Mutating a nanobody against a Pandoraea terrae antitoxin domain protein

The target is the antitoxin Xre/MbcA/ParS-like toxin-binding domain-containing protein from Pandoraea terrae.

Target sequence: MGANNRALTTKQPERISGLSGLIRQVQTMIEHSGNPDKFNAAQWVDQWIETPNPALGGIRPSALMDTVAGQALVSSVLSKMLSGAYA

Starting nanobody, numbered sequentially rather than by an antibody scheme: QVQLQESGGGLVQAGGSLRLSCAASGRAFLLMNMGWFRQAPGKEREFVAAVDPSGGSTYYADSVKGRFTISRDNAKNTVFLQMNSLKPEDTAVYYCAGSLSLPLSSDPDSYDYWGKGTQVTVSS

Co-folded model of the target and the binder:
Amino acid sequence: MGANNRALTTKQPERISGLSGLIRQVQTMIEHSGNPDKFNAAQWVDQWIETPNPALGGIRPSALMDTVAGQALVSSVLSKMLSGAYA
Amino acid sequence: QVQLQESGGGLVQAGGSLRLSCAASGRAFLLMNMGWFRQAPGKEREFVAAVDPSGGSTYYADSVKGRFTISRDNAKNTVFLQMNSLKPEDTAVYYCAGSLSLPLSSDPDSYDYWGKGTQVTVSS
């Protein structure tokens, strides 16, 4: 069926889904840690993705959120950070 | 809730070195900007250094640049302040502080979690 050259392209809904996934990761972690009254996981993620990240060679996570592969990489970096794996 | 406990303070001669540690309880530490502040008798609390959650971004007060290094070990829930080339004017109680707000800040009002402090005394 003519699918040989079809590129997988991240659409606007997939970028929104990728961001929601990151927010869920952070929200789940903070809820297990005694969720502070005024913590806003979405706001935290929004600021975090615009900060250059050493695990990404100094680029901003937001630059990778337009593709499914980029979203997976960013999610993995966040997961390692939240587990303390940077040690 | 995050609790912070400093250690490593003491008496040291001018020109010497000291390493402060701040142990944090609770996994929210991994989301926090962490900082060090200090307060000498009769003075207001003064910003020293801060580090972002990843350990990749740091910010220092001009008075300590090149002499002090902030770092963190997220696997051990610990923040460090390596202090080299110490001067008598570095004498103060040093406080570890944490904030869930990004980005990095030198404003003590941006930090919601504070340790009890550790005394550093630099003799001439």
């Amino acid at each position: 069926m003519g699918a040989n050259n079809r590129a997988l392209t991240t659409k606007q809904p997939e970028r929104i889904s990728g961001l929601s996934g990151l927010i869920r990761q952070v929200q789940t972690m903070i809820e297990h840690s005694g969720n502070p009254d005024k913590f806003n996981a979405a706001q935290w993620v929004d600021q975090w993705i615009e900060t250059p990240n050493p695990a990404l060679g100094g680029i901003r996570p937001s630059a990778l959120m337009d593709t499914v592969a980029g979203q997976a990489l960013v999610s993995s970096v966040l997961s390692k950070m939240l587990s303390g794996a940077y040690a | 809730q995050v609790q912070l406990q400093e250690s490593g303070g003491g008496l040291v001669q001018a020109g010497g070195s000291l390493r402060l540690s701040c142990a944090a309880s609770g996994r929210a530490f991994l989301l926090m900007n962490m900082g060090w502040f200090r307060q000498a008798p009769g003075k207001e609390r003064e910003f020293v250094a801060a580090v972002d959650p990843s350990g990749g971004s740091t910010y220092y007060a001009d008075s300590v640049k090149g002499r002090f290094t902030i770092s963190r070990d997220n696997a051990k829930n610990t923040v460090f302040l390596q202090m080299n080339s110490l001067k008598p004017e570095d004498t103060a109680v040093y406080y570890c502080a944490g904030s869930l707000s990004l980005p990095l800040s030198s404003d003590p009002d941006s930090y919601d979690y504070w340790g009890k402090g550790t005394q550093v005394t630099v003799s001439s």

All structures and binding effects here are computed predictions, not measurements.

1. Leu100→Phe changes a binder CDR3 residue that rests against target loop residues Pro36 and Phe39. Relative to the starting design, predicted binding improves, and the mutation is kept. Phe100 has the same partners, but the pose shifts: binder Gln1 gains a hydrogen bond to target Asp37, and binder Leu30 leaves target Met29. An aromatic ring plausibly fits the proline and phenylalanine rings better than leucine does.

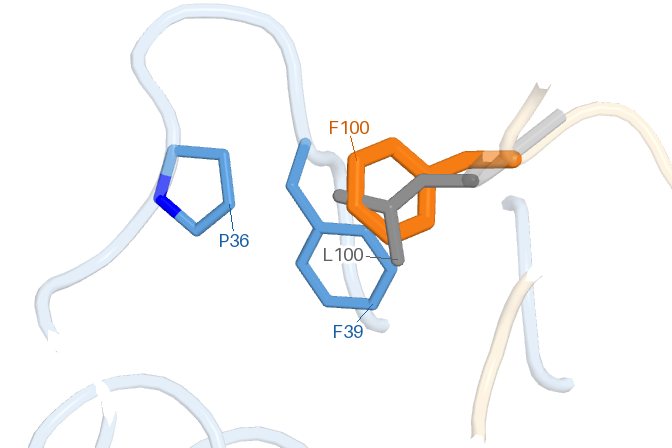
Leu100→Phe beside target Pro36 and Phe39, with the old side chain gray, the new one orange and target residues blue. Here and below, any dashes link polar atoms that lie close in one sampled model; the description keeps to bonds found in a majority of the models.

2. Leu102→Ile alters a CDR3 leucine that lies against Trp44, Gln47 and Trp48 on a target helix, with a backbone hydrogen bond to Gln47. This variant is predicted to bind less tightly than the best design so far, so leucine stays. Isoleucine keeps the bond and both tryptophans but trades packing against Gln47 for target Thr51. Branching nearer the backbone may suit this surface less well.

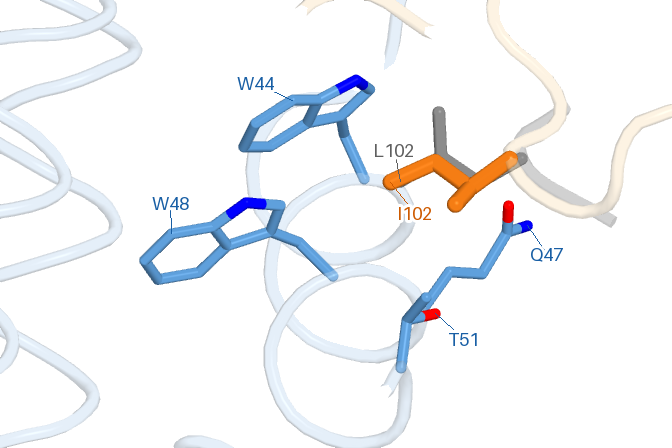
Leu102→Ile with target Trp44, Gln47, Trp48 and Thr51.

3. Leu31→Met + Tyr113→Ala changes CDR1 and CDR3 together. Binder Leu31 sits among target Met29, Ile30, Phe39, Trp44 and Leu82, its backbone hydrogen-bonded to Trp44, while binder Tyr113 only grazes target Pro36. The modelled interface becomes weaker, and the pair is dropped. Met31 retains leucine's contacts, and Ala113 has no stable partner. Methionine's flexibility or the missing tyrosine ring could be responsible; this trial cannot separate them.

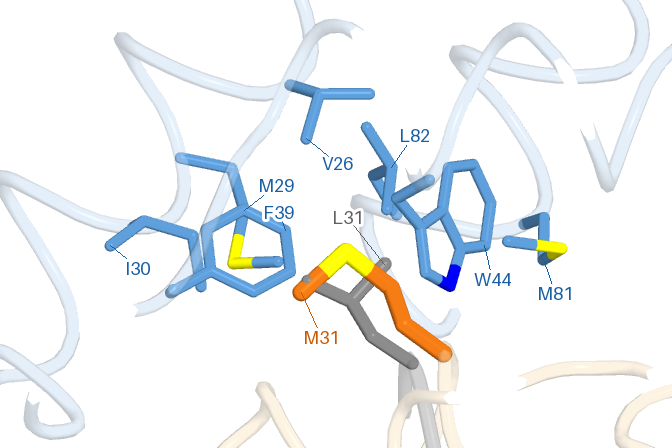
Leu31→Met among target residues including Met29, Ile30, Phe39, Trp44 and Leu82.

4. Leu30→Gly removes a CDR1 side chain that leans on target Gly84. Predicted binding moves downward, and Leu30 stays. Glycine only brushes target Met81 and Leu82. Binder Arg27 picks up target Ser33, but binder Gln1 loses its bond to target Asp37. Lost packing is a likely cause, perhaps compounded by a floppier loop.

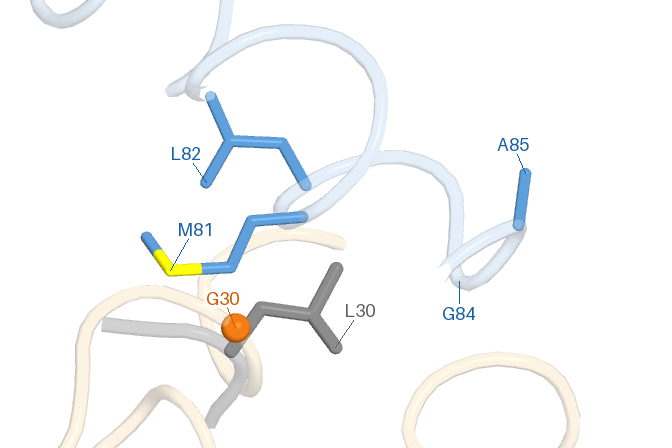
Leu30→Gly near target Met81, Leu82, Gly84 and Ala85.

5. Leu102→Phe returns to the binder leucine touching target Trp44, Gln47 and Trp48. Judged against the best design so far, it confers improved predicted binding and is carried forward. Phe102 keeps those partners and the backbone hydrogen bond while adding target Thr51. Binder Phe100 now reaches target Trp44, and binder Arg27 meets target Ser33. The broad ring probably covers the tryptophan-rich surface more fully than leucine or isoleucine can.

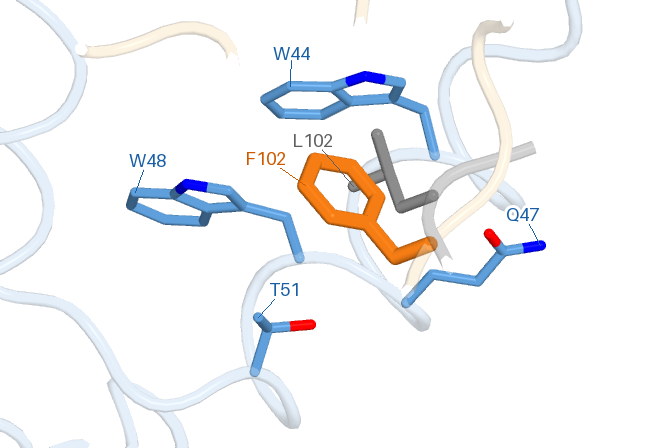
Leu102→Phe with target Trp44, Gln47, Trp48 and Thr51.

6. Phe29→Ser replaces a binder CDR1 residue with no lasting target contact. With serine in place, the target is predicted to be engaged worse than by the best design so far, so phenylalanine stays. Serine finds no stable partner either, and binder Leu31 gains target Ile30. The contacts don't explain the decline; Phe29 may support the loop from within the nanobody.

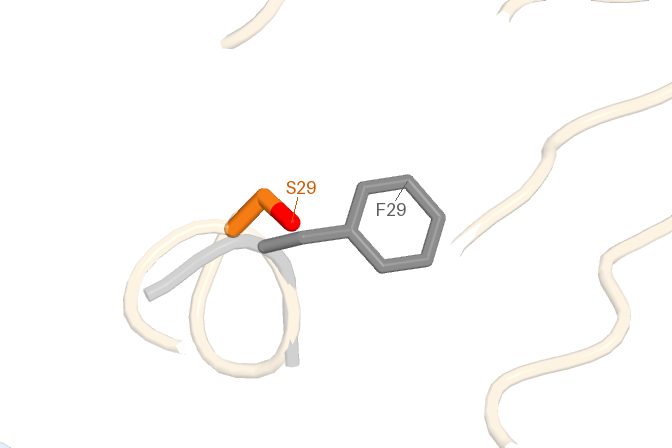
Phe29→Ser, with no target residue near enough to draw.

7. Phe102→Gln puts a polar amide where the binder's ring covers target Trp44, Gln47, Trp48 and Thr51. Predicted binding deteriorates sharply, and the mutation is discarded. Glutamine retains the backbone bond and packing with Gln47 and Trp48 but loses Trp44 and Thr51. Binder Phe100 also loses Trp44. Probably the amide pays to shed water against this largely nonpolar patch without gaining a hydrogen bond of its own.

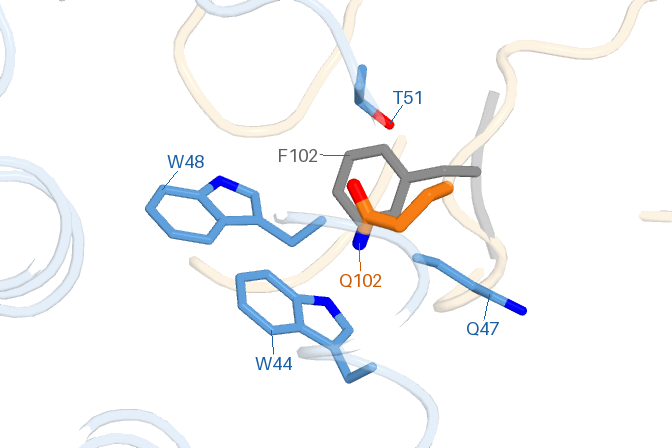
Phe102→Gln with target Trp44, Gln47, Trp48 and Thr51.

8. Ser101→Asn lengthens a CDR3 residue that just skims target Gln47. The variant is expected to bind about as tightly as the best design so far and is not adopted. Asn101 both packs against Gln47 and hydrogen-bonds to it. The new bond may simply replace bonds to water, leaving little net gain.

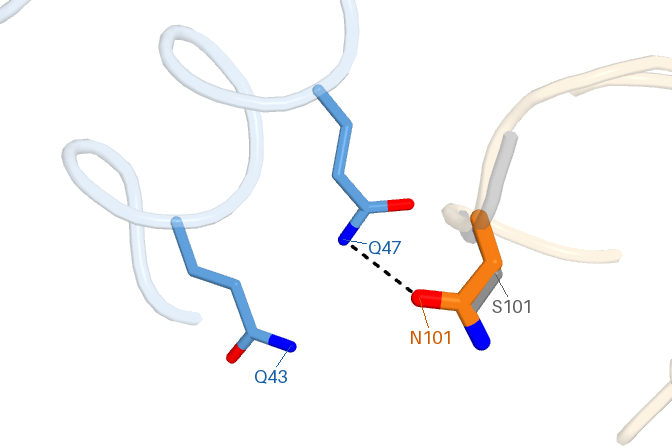
Ser101→Asn beside target Gln43 and Gln47.

9. Phe102→Ala cuts the binder side chain spanning target Trp44, Gln47, Trp48 and Thr51 down to a methyl group. The computed interface becomes weaker, so Phe102 remains. Alanine keeps only the backbone bond to Gln47. CDR1 contacts rearrange too, gaining target Met29, Ile30 and Ser83 while losing Ser33 and Pro36. These gains apparently cannot replace the ring's packing.

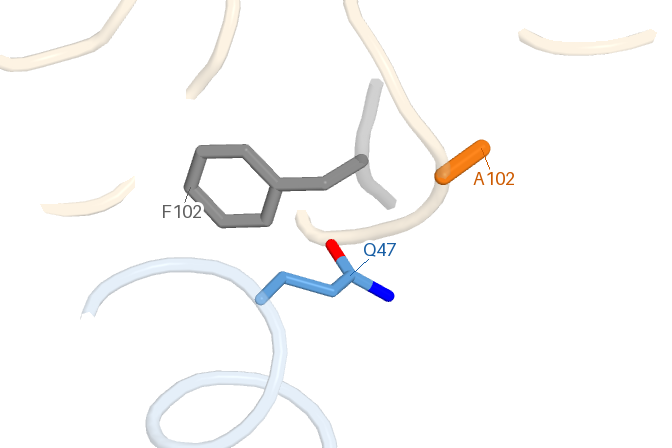
Phe102→Ala near target Gln47, with the old binder laid onto the new pose.

10. Arg27→Lys keeps the positive charge of a CDR1 residue that touches target Ser33 and hydrogen-bonds to the backbone of target Leu82. Predicted binding moves in neither direction, and arginine is retained. Lysine still touches Ser33 but loses the bond, and binder Gln1 loses its own to target Asp37. Neither bond seems to contribute much.

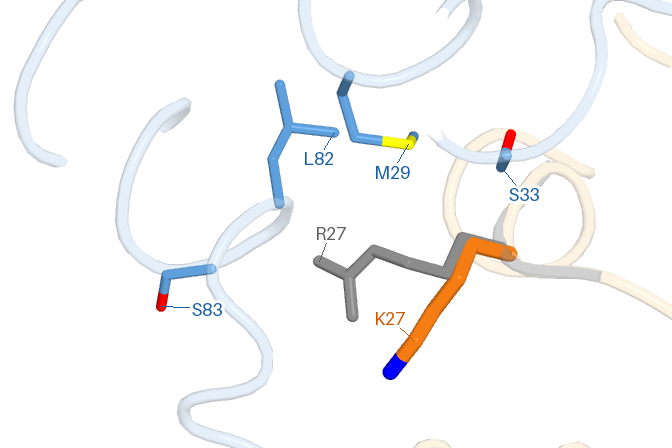
Arg27→Lys with target Met29, Ser33, Leu82 and Ser83.

11. Phe102→Pro alters both side chain and backbone where the binder meets target Trp44, Gln47, Trp48 and Thr51. Against the best design so far, it confers diminished predicted binding and is dropped. The pose shifts, leaving proline against target Gln43 and Gln47, and binder Pro53 against target Trp44. The backbone bond to Gln47 disappears, consistent with proline lacking an amide hydrogen. As with alanine, the missing aromatic packing is a likely cost.

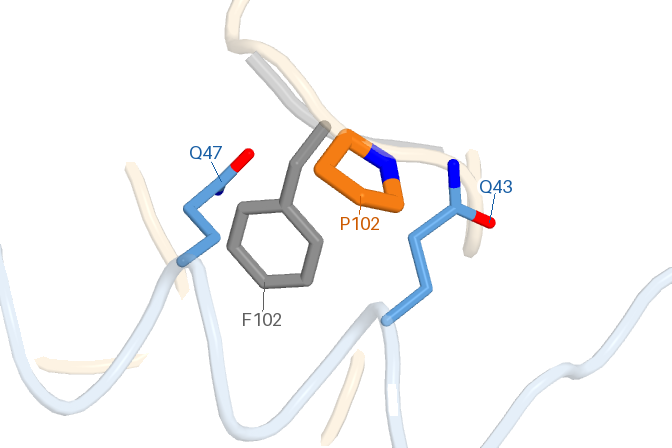
Phe102→Pro near target Gln43 and Gln47, with the old binder laid onto the new pose.

12. Leu30→His puts a polar ring at the CDR1 position now resting on target Leu82 and Gly84. With histidine in place, the modelled binder engages the target less well, and leucine stays. His30 hydrogen-bonds to the backbones of both residues but packs only against Gly84. The new bonds may not repay the cost of displacing water and giving up leucine's nonpolar fit.

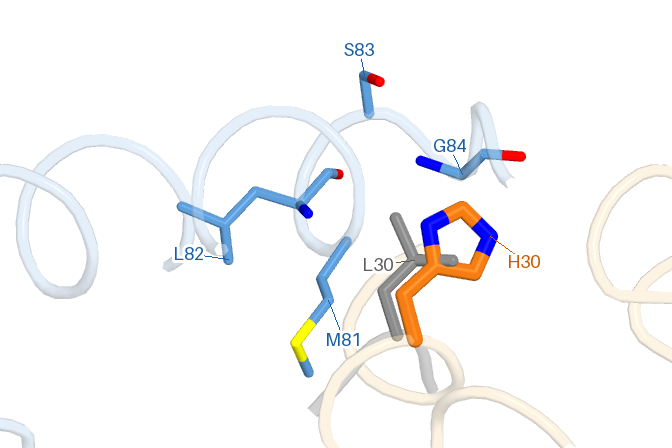
Leu30→His beside target Met81, Leu82, Ser83 and Gly84.

13. Leu31→Ser shrinks the CDR1 residue nestled among target Val26, Met29, Phe39, Trp44 and Leu82. Predicted binding deteriorates severely, and the mutation is rejected. The variant cannot be placed reliably on the target, so its contacts are unknown. Leucine probably anchors the binder in this hydrophobic pocket, which a small hydroxyl side chain cannot fill.

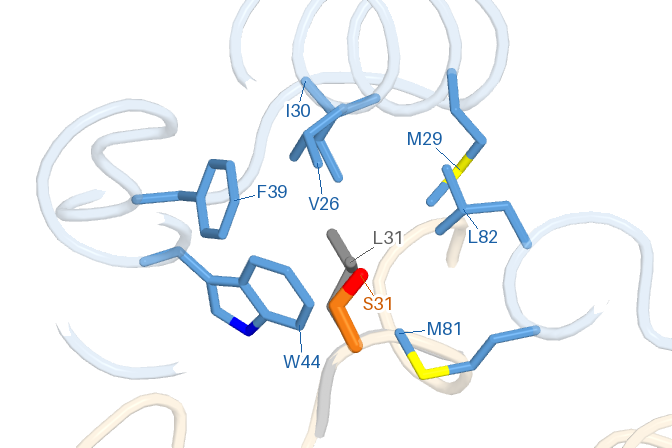
Leu31→Ser laid onto the earlier design's pose, among target residues including Val26, Met29, Phe39, Trp44 and Leu82.

14. Ser54→Asn + Tyr113→Leu changes lightly engaged binder residues: Ser54 in CDR2 brushes target Met81 and Tyr86, and Tyr113 grazes target Pro36. The variant is predicted to bind less tightly than the best design so far, and neither mutation is kept. Asn54 packs against and hydrogen-bonds to target Trp48, while Leu113 has no stable contact. Binder Gln1, Arg27 and Ala28 lose contacts with target Asp37, Ser33 and Pro36, respectively. Those losses may outweigh the gain, but either mutation could be the cause.

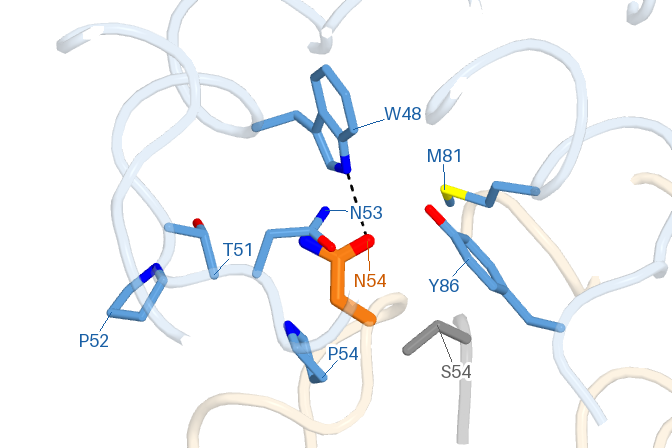
Ser54→Asn with target residues including Trp48, Pro54, Met81 and Tyr86.

15. Ser54→Lys brings a long, charged side chain to the binder position skimming target Met81 and Tyr86. The predicted direction for binding is downward, so serine stays. Lysine lies against Met81, but binder Leu31 loses target Val26 and binder Gln1 loses its bond to target Asp37. A charge is probably poorly accommodated on this mostly nonpolar surface.

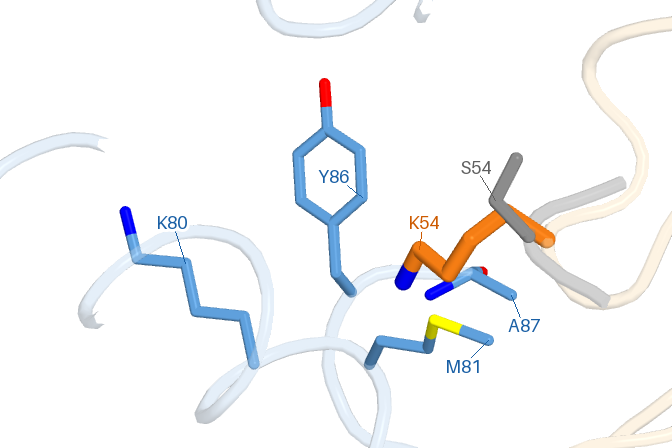
Ser54→Lys near target Lys80, Met81, Tyr86 and Ala87.

16. Leu30→Met swaps the branched binder side chain on target Leu82 and Gly84 for an unbranched one. It confers diminished computed binding compared with the best design so far and is set aside. Methionine keeps Gly84 but loses Leu82. Taken with glycine and histidine, this suggests that leucine's shape matters as well as its hydrophobicity.

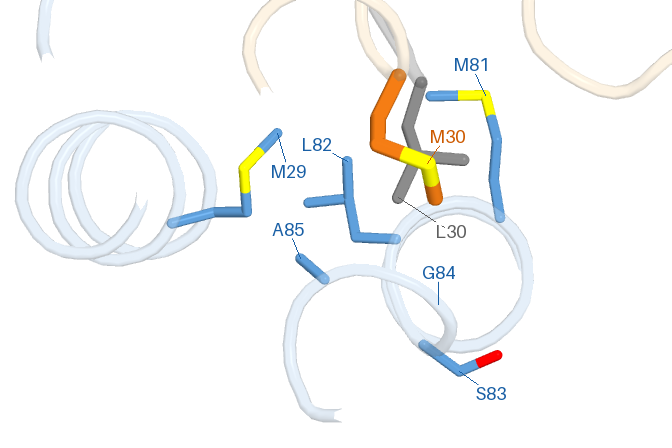
Leu30→Met with target residues including Met29, Met81, Leu82 and Gly84.

17. Gly56→Pro + Phe102→Lys changes a CDR2 glycine in glancing contact with target Pro54 and the CDR3 ring on target Trp44, Gln47, Trp48 and Thr51. With both in place, predicted engagement is far worse, and both are discarded. Pro56 settles against Pro54, but Lys102 merely grazes Gln47, and CDR1 loses contacts with target Val26 and Ser33. Earlier trials make the lost ring the likelier cause, although proline's effect is not isolated.

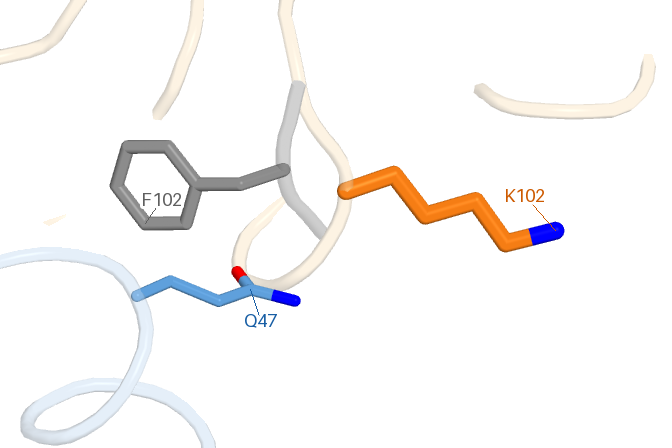
Phe102→Lys near target Gln47, with the old binder laid onto the new pose.

18. Ser54→Ile + Ser101→His replaces binder serines that lightly touch the target, the first at Met81 and Tyr86, the second at Gln47. The modelled interface becomes stronger, and both mutations are carried forward. Ile54 packs against target Pro54, Ala55, Met81 and Tyr86, and His101 hydrogen-bonds to Gln47. Binder framework residue Asn74 gains a backbone-to-backbone hydrogen bond with target Ala87. Nonpolar packing is a plausible explanation, since Asn101 also bonded to Gln47 without benefit, but neither mutation is tested alone.

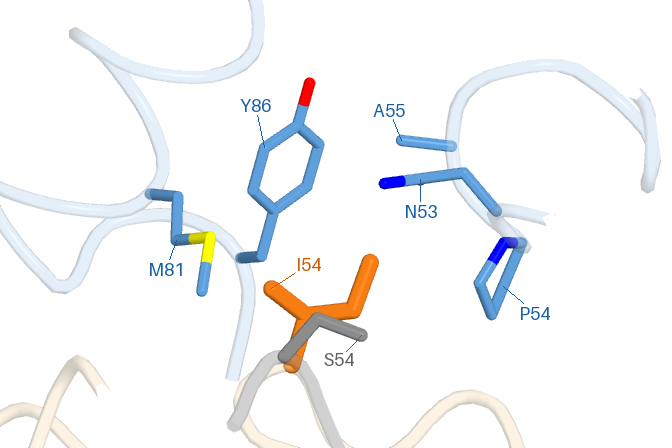
Ser54→Ile with target Asn53, Pro54, Ala55, Met81 and Tyr86.

19. Phe100→Val shortens the CDR3 side chain that spans target Pro36, Phe39 and Trp44. This variant is predicted to bind less tightly than the best design so far, so phenylalanine stays. Valine reaches only Phe39. Together with the starting leucine, it suggests that a large ring best bridges the target's loop and helix here.

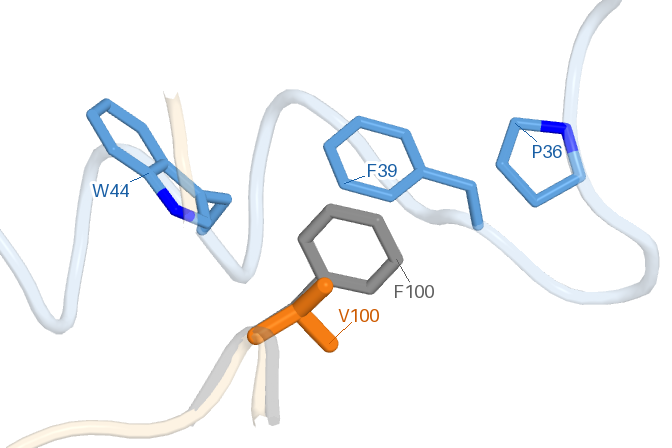
Phe100→Val with target Pro36, Phe39 and Trp44.

The best design overall comes from trial 18 and carries Ser54→Ile + Leu100→Phe + Ser101→His + Leu102→Phe. It is predicted to bind far better than the starting nanobody, and its interface is modelled with confidence.

Final sequence: QVQLQESGGGLVQAGGSLRLSCAASGRAFLLMNMGWFRQAPGKEREFVAAVDPIGGSTYYADSVKGRFTISRDNAKNTVFLQMNSLKPEDTAVYYCAGSFHFPLSSDPDSYDYWGKGTQVTVSS

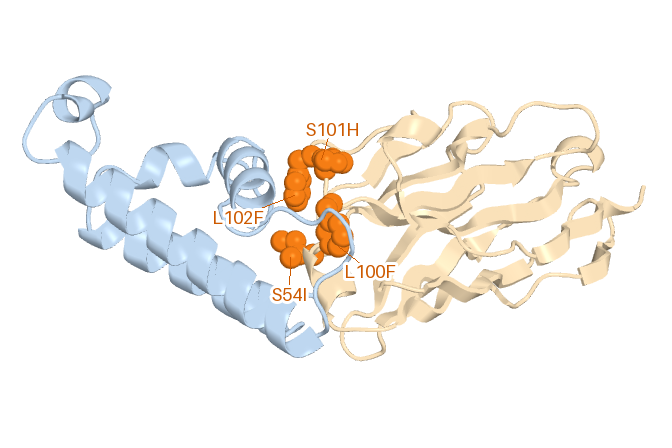
The whole final complex, with the target pale blue, the binder pale orange and side chains that differ from the start as orange spheres.

The predictions favor a binder that covers this target's nonpolar surface around Trp44 with closely fitting side chains. Binder positions 31, 100 and 102 carry the interface. Leucine suits 31, in the pocket formed by target Val26, Met29, Ile30, Phe39, Trp44 and Leu82. Phenylalanine suits both 100, against target Pro36, Phe39 and Trp44, and 102, across target Trp44 and Trp48 with a backbone bond to Gln47.

Around that core, the predictions favor keeping binder Leu30, as well as Phe29 despite its lack of steady target contact. They also favor binder Ile54 and His101 as a pair, one on the nonpolar patch around target Met81 and Tyr86, the other bonded to target Gln47. Binder position 27 accepts arginine or lysine. Keeping binder Tyr113 is prudent, though it is only ever changed alongside another residue.

The substitutions to avoid most are serine at binder position 31 and polar side chains at 102, which accompany the largest predicted losses. Aliphatic replacements for the rings at 100 and 102, proline at 102 and lysine at 54 are also disfavored. In these models, an extra hydrogen bond is no reason to give up good hydrophobic packing.